Side-chain changes in a nanobody directed at the cyclase OtaY

The target is OtaY, a probable cyclase from Aspergillus niger. The site is a hydrophobic patch formed by a helix and neighboring loops and strands, bordered by polar and charged residues. All structures here are modelled, and every effect is computed from a predicted interface rather than measured.

Target sequence: MDLKSRAETFLTTIVNRRETASIEHYLHPDAQFKHNDLPSMSTAELLAFWPQVLDESPDFRVQILATIAEGLRVWVYSRVEGRLGKGVMDDVHMLEFDGNGLLIRSRGIQREVVEEMEK

Starting nanobody: EVQLVESGGGLVKPGGSLRLSCAASGFTVSTRGMAWFRQAPGKEREFVSAISSKGFTLYADSVKGRFTISRDNAKNSLYLQMNSLRAEDTAVYYCAAASLRNFWNILEGVGAYWGQGTLVTVSS

The predicted pose of the binder on its target:
């Protein structure tokens, strides 16, 4: 299985297609997810978290900009728009898969894009 | 006017328990994400626990299994049951409510209404 495509499809399925129930088959039952300074989430917690985010942010969208992979690790750089209370964001998801293509760990970093005024 | 008033802090020995309360006014607690944060002397405020309007709960790793967040809609109040307290739990504990229906931002401590805090001291 192409892990780059699997990682990109996982993210766009959640955010752009808003199909949060269908992503469960991507996830190892013992997975751990960490994004910015949010608490670590289990698989069950992640599946409960995303429906709430999407309800709050009807315009939430992700655009994949670049993806690199090495072995079972995939890093996805994306542009994020429409998160309630935030401007345009840069996002990097650093994903780790097991040998069966299930996501076992992720670390995400998201920050607002700031226009440079003094270059 | 949104107001949050914490109570229940105090001095407790390691291994002990406390229950914090947060009385809310100006909104219904079931309609917003609610959270507890804490700030130890000389440190930045940190996330402890949150509960969404739908009842989904999250805990910081350092308190998971020891602390329980809950709310009572009839009393319009948020609670934090703290068990197996450790010296590291010493802090001022703050109740927070999302200013919008924005569960992600309350987890980050952004765009929230805050109470005045209640001090918890865990000491021999």
């Amino acid at each position: 299985m192409d892990l780059k495509s699997r990682a990109e499809t996982f993210l766009t399925t959640i955010v752009n297609r808003r199909e949060t129930a269908s992503i469960e088959h991507y996830l190892h039952p013992d997975a751990q997810f960490k994004h910015n300074d949010l608490p670590s989430m289990s698989t069950a917690e992640l599946l409960a978290f995303w429906p709430q985010v999407l309800d709050e942010s009807p315009d939430f969208r992700v655009q994949i900009l670049a993806t690199i992979a090495e072995g079972l690790r995939v890093w996805v750089y994306s542009r994020v728009e429409g998160r309630l209370g935030k401007g345009v964001m840069d996002d990097v998801h650093m994903l780790e898969f097991d040998g069966n293509g299930l996501l076992i760990r992720s670390r995400g970093i998201q920050r607002e894009v700031v226009e440079e005024m003094e270059k | 006017e949104v107001q949050l008033v914490e109570s229940g802090g105090g001095l407790v020995k390691p291994g002990g328990s406390l229950r914090l309360s947060c009385a809310a006014s100006g909104f219904t607690v079931s309609t917003r994400g609610m959270a507890w944060f804490r700030q130890a002397p000389g440190k930045e405020r940190e996330f402890v626990s949150a509960i969404s309007s739908k009842g989904f709960t999250l805990y910081a790793d350092s308190v998971k299994g020891r602390f329980t967040i809950s709310r009572d809609n009839a009393k319009n109040s948020l609670y934090l049951q703290m068990n197996s307290l450790r010296a590291e739990d010493t802090a001022v504990y703050y109740c927070a409510a999302a200013s919008l229906r924005n569960f992600w931002n309350i987890l980050e401590g952004v765009g929230a209404y805050w109470g005045q805090g209640t001090l918890v001291t865990v000491s021999s």

Numbering is sequential along each chain and follows no antibody scheme. The binder engages the site mainly through its CDR2 and CDR3 loops. Each step alters the working design, meaning the best so far, and is compared with it.

Step 1 is F56L+N102I+F103K+W104Y. Binder Phe56 lies along the target helix, Asn102 hydrogen-bonds to the backbone of target Leu84, and Phe103 meets target Phe49 and Glu56. Binder Trp104 sits among target residues including Leu38, Phe49, Trp50, Val53 and Phe60. The variant is predicted to bind far worse and is dropped. The nanobody adopts a different pose, with its Tyr104 away from the hydrophobic patch and its Lys103 near the like charge of target Lys86. Lost aromatic packing is a likely cause.

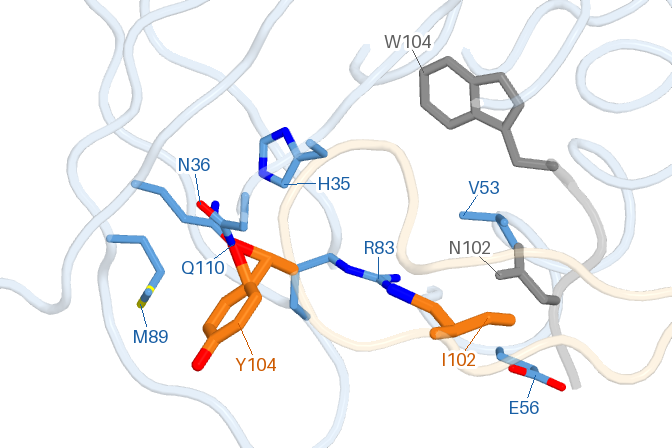
W104Y and N102I near target Val53, Glu56 and Arg83, with the old binder laid onto the new pose, old side chains gray, new ones orange and target residues blue. These views use one predicted model apiece and draw its polar contacts as dashes; the description keeps to bonds found in a majority of the models.

Step 2, L58I+W104E, replaces the same tryptophan and CDR2 Leu58, which rests against target Pro39, Met41 and Glu45. The pair is computed to be strongly unfavorable. Binder Ile58 loses Glu45, while Glu104 forms salt bridges with target Arg83 and Lys86 but no longer reaches Trp50, Val53 or Phe60. Charge pairing at the rim apparently cannot replace a large buried ring.

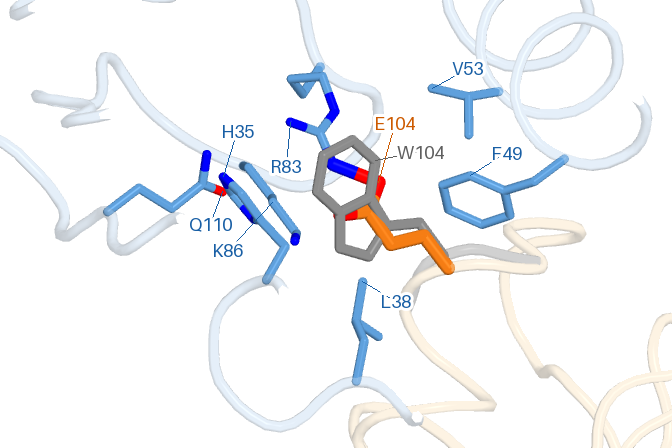
W104E with target Leu38, Phe49, Arg83 and Lys86.

In step 3, R101Q+E108Y alters CDR3, where Arg101 grazes target Glu56 and Leu84, and Glu108 contacts target Leu38 and pairs with Arg83. These changes are expected to reduce affinity sharply. The binder cannot be placed reliably, so its new contacts are unknown, although removing the salt bridge may contribute.

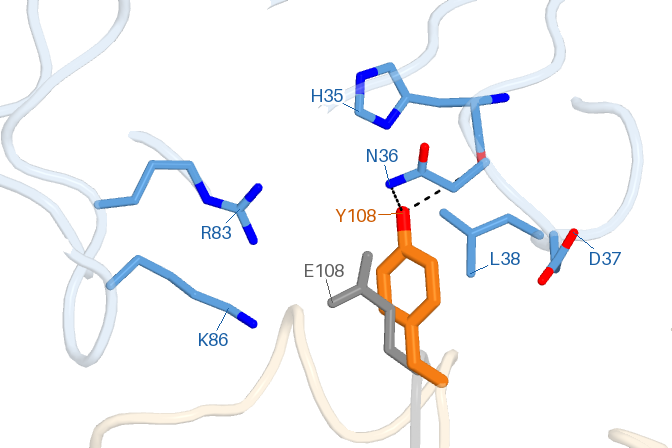
E108Y with target Asn36, Leu38, Arg83 and Lys86.

Step 4 introduces F56N+L58N+N105W. Binder Phe56 and Leu58 cover the target helix and adjacent loop, and Asn105 hydrogen-bonds to target Arg83. The combination is predicted to be very harmful, leaving the starting sequence as the working design. No dependable pose emerges. Small polar amides are plausibly poor substitutes for the nonpolar CDR2 surface, but the added tryptophan could also interfere.

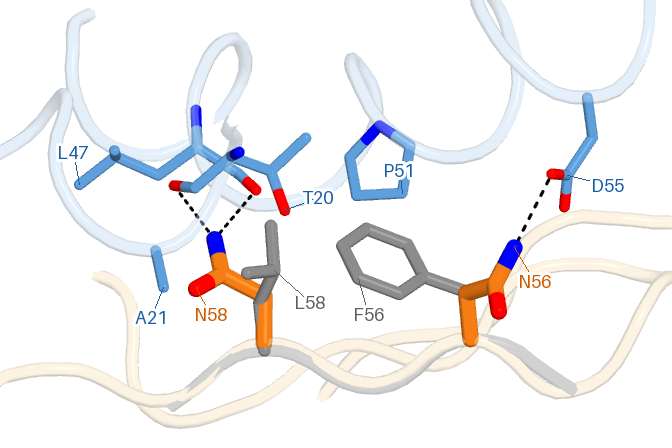
L58N and F56N with target Leu47, Pro51 and Asp55, the old binder laid onto the new pose.

Step 5 is T31S+K54R+N102S. CDR1 Thr31 has no stable target contact, CDR2 Lys54 pairs with target Asp55, and CDR3 Asn102 bonds to the backbone of target Leu84. The set is predicted to boost binding slightly and is carried forward. Binder Arg54 keeps the salt bridge and also leans on target Gln52, while Ser102 and the Trp104 backbone gain hydrogen bonds to target Glu56. Fuller engagement of the helix may explain the gain.

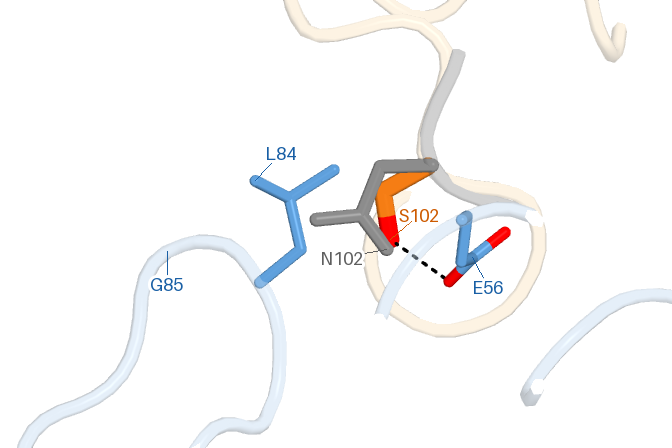
N102S with target Glu56, Leu84 and Gly85.

Step 6 applies S30N+S53D+L100Q+V110E. Of the binder residues replaced, only Leu100 in CDR3 brushes the target, at Leu84 and Gly85. The result is computed to be slightly favorable and becomes the working design. Binder Gln100 remains peripheral, Asp53 just reaches target Gln52, and Asn30 makes no lasting contact. Binder Glu110 takes over a salt bridge to target Lys86 from Glu108, which gains a hydrogen bond to target Asn36. An extra acid probably suits this basic edge.

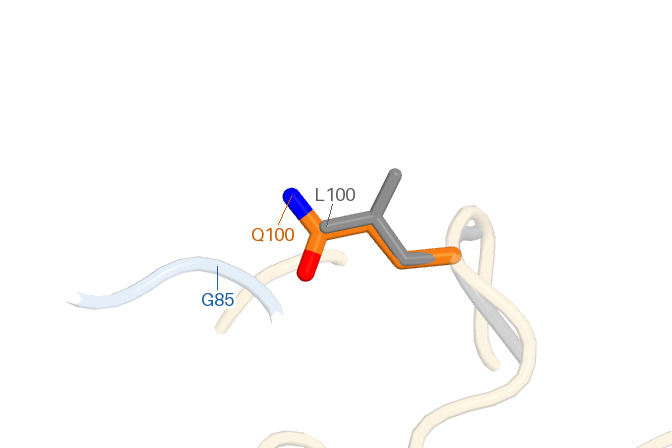
L100Q beside target Gly85.

In step 7, T28P+S102A+I106L+A112S replaces binder Ser102, hydrogen-bonded to target Glu56, along with residues that lack steady contacts. It is predicted to be harmless but brings no clear gain and is not kept. Binder Ala102 cannot form the side-chain bond, but Asp53 now bonds to target Gln52 and Arg101 to the backbone of target Asp55. Gains and losses may roughly cancel.

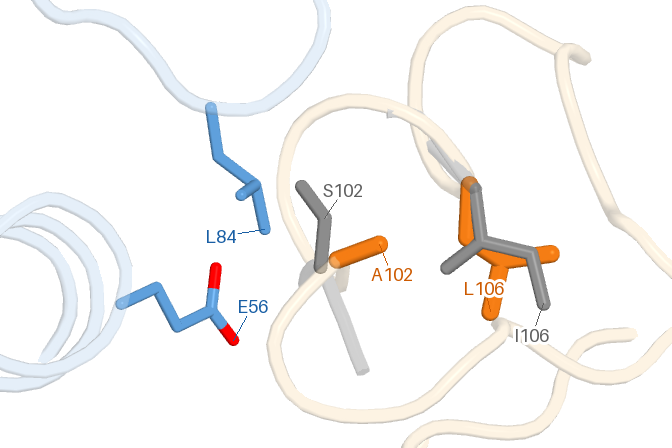
S102A and I106L with target Glu56 and Leu84.

Step 8, S31T+D53S+S102A+A112S, again removes the serine bonded to target Glu56, together with binder Asp53 beside target Gln52. The other positions make no regular contact. This variant is predicted to bind worse. Binder Ser53 and Ala102 only skim the target, and Phe56 and Leu58 lose target Glu45, although Arg101 gains a salt bridge to target Asp55. Since S102A and A112S were tolerated in step 7, the reversions at 31 and 53 are the likelier causes.

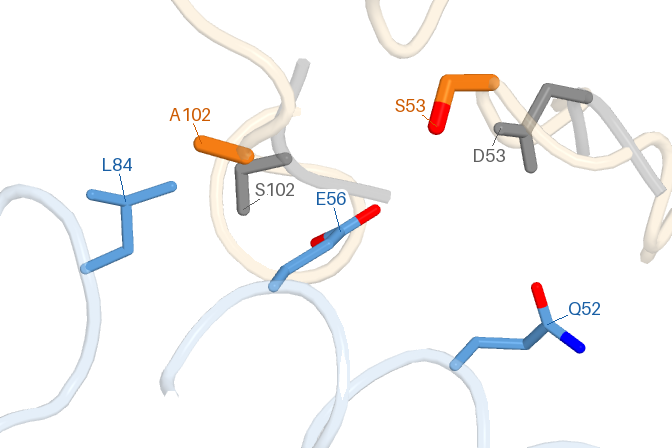
S102A and D53S with target Gln52, Glu56 and Leu84.

Step 9 combines T28P+D53N+W104E. Binder Thr28 is off the interface, Asp53 lies near target Gln52, and Trp104 occupies the hydrophobic patch. The changes are predicted to diminish binding greatly. Binder Asn53 gains a hydrogen bond to Gln52 and Glu104 pairs with target Arg83, but the tryptophan's packing is gone, which probably dominates.

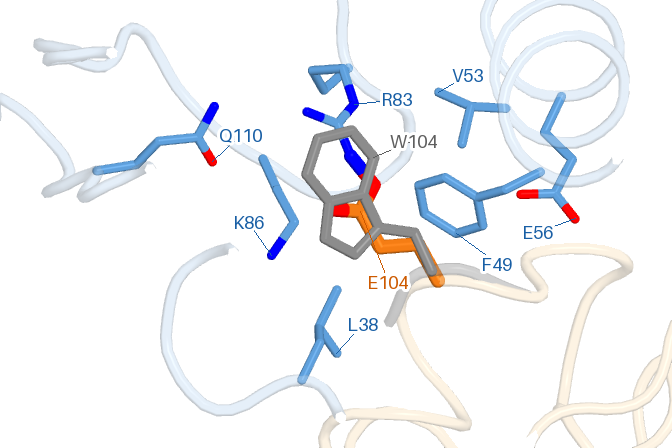
W104E with target Leu38, Phe49, Val53 and Arg83.

Step 10 is R54Y+Q100L. Binder Arg54 lies against target Gln52 and pairs with Asp55, while Gln100 lightly contacts target Leu84 and Gly85. The pair is expected to reduce affinity and is set aside. Binder Tyr54 bonds to the Gln52 backbone and Leu100 settles against Leu84, but these contacts seem not to repay the lost salt bridge.

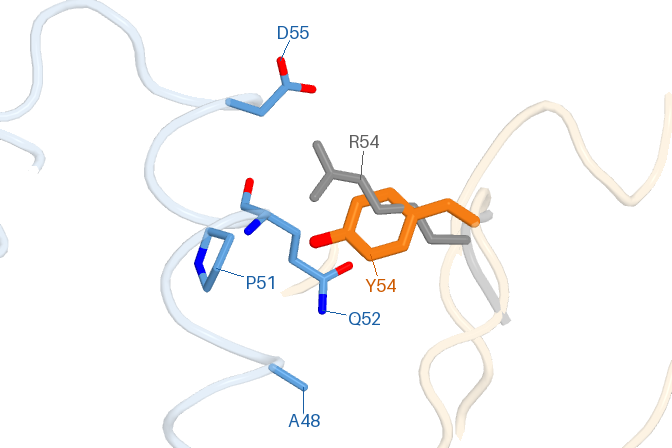
R54Y with target Ala48, Pro51, Gln52 and Asp55.

Step 11, G33S+A98D, involves Gly33 in CDR1 and Ala98 in CDR3, neither in steady contact with the target. It is expected to enhance affinity, and both changes enter the working design. Binder Ser33 only grazes target Gln52, and Asp98 has no stable target partner. Elsewhere, binder Asp53 and Phe103 engage Gln52 and framework Asp61 bonds to target Ser40, while Ser102 and Trp104 lose their bonds to target Glu56. The new side chains' own contacts do not explain the result, which may reflect altered loop shape.

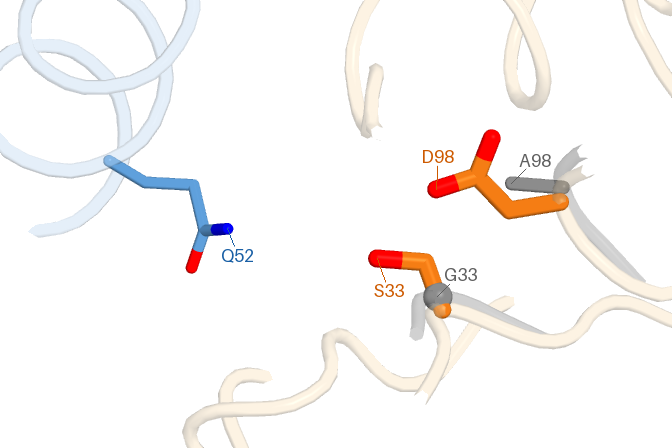
G33S and A98D with target Gln52.

Step 12 places R101Y+S102Y+L107W+E110W in CDR3. Binder Arg101 and Ser102 sit loosely by target Glu56 and Leu84, Leu107 contacts target Leu38, and Glu110 pairs with target Lys86. The set is computed to be highly unfavorable, and the pose is too uncertain to read. The bulky rings may crowd the loop, and the acid facing Lys86 is removed.

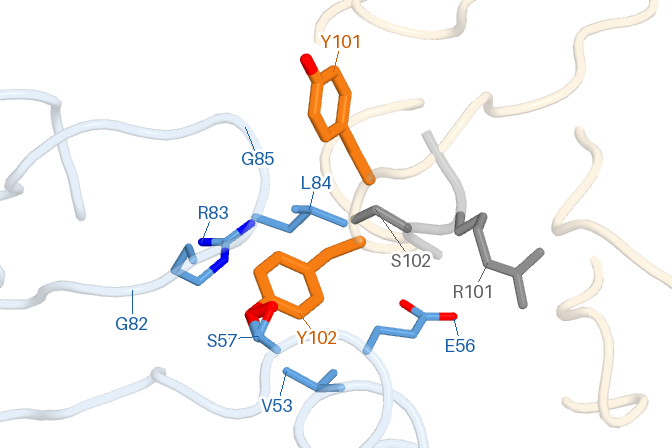
S102Y and R101Y with target Val53, Glu56, Arg83 and Leu84.

Step 13 is D53N+R54Y+F56L+W104E. Binder Asp53 bonds to target Gln52, Arg54 pairs with target Asp55, Phe56 covers target Glu45, Ala48 and Phe49, and Trp104 fills the patch. Together the changes are predicted to be harmful. Binder Asn53 and Leu56 preserve their predecessors' contacts, and Tyr54 trades the salt bridge for a hydrogen bond. Binder Glu104 pairs with target Arg83 but loses Trp50, Val53 and Phe60, the likely main cost. The contacts do not clearly show why the penalty is milder than in earlier steps containing W104E.

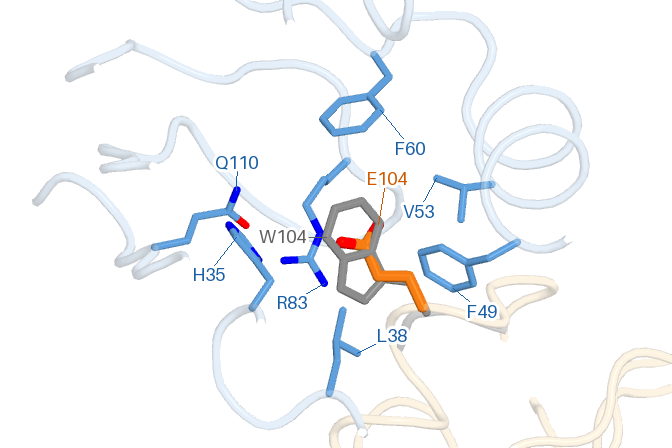
W104E with target Leu38, Phe49, Val53, Phe60 and Arg83.

In step 14, Q100P+W104R replaces binder Gln100, at the fringe of target Leu84 and Gly85, and the tryptophan in the patch. The variant is predicted to bind much worse and is discarded. Binder Arg104 still meets target Phe49 but abandons most of the patch and brings positive charge near target Arg83. Lost packing and repulsion probably both matter, and binder Pro100, which only skims target Glu56, may constrain the loop.

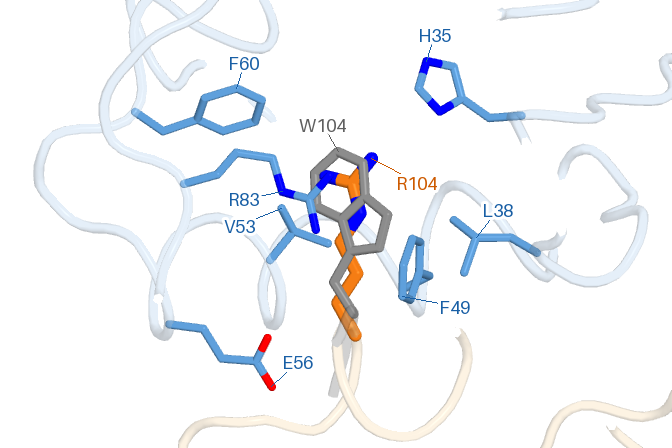
W104R with target Phe49, Val53, Glu56 and Arg83.

The best design is the one from step 11, carrying S30N+T31S+G33S+S53D+K54R+A98D+L100Q+N102S+V110E. It is predicted to bind far better than the starting nanobody, and its interface is modelled with confidence.

Final sequence: EVQLVESGGGLVKPGGSLRLSCAASGFTVNSRSMAWFRQAPGKEREFVSAISDRGFTLYADSVKGRFTISRDNAKNSLYLQMNSLRAEDTAVYYCAADSQRSFWNILEGEGAYWGQGTLVTVSS

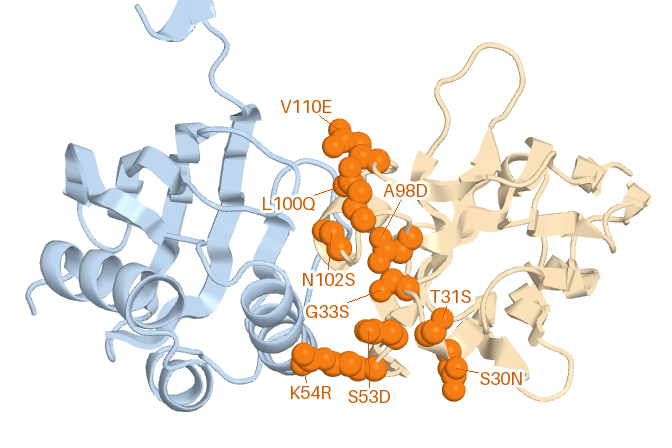
The whole final complex, with the target pale blue, the binder pale orange and side chains that differ from the start as orange spheres.

The predictions favor a binder with a hydrophobic center and charges matched to the rim. At the center is binder Trp104, set against target Leu38, Phe49, Trp50, Val53 and Phe60. Around it, aromatic residues at binder positions 56 and 103 cover the helix, while Phe47, Leu58 and Leu107 cover the target loop from Leu38 to Met41. At the rim, the favored design offers arginine at 54 to target Asp55, glutamates at 108 and 110 to the basic edge of target Arg83 and Lys86, small polar residues at 52 and 53 to target Gln52, and asparagine at 105 to target Arg83 and Leu84. The binder pair Ser33 and Asp98 appears to help indirectly.

The predictions disfavor every variant that replaces Trp104, whether with tyrosine, glutamate or arginine. They also disfavor sets that remove the rim charges, make positions 56 and 58 polar, or load CDR3 with further large rings. Because changes were always made in groups, these preferences for individual positions remain inferences.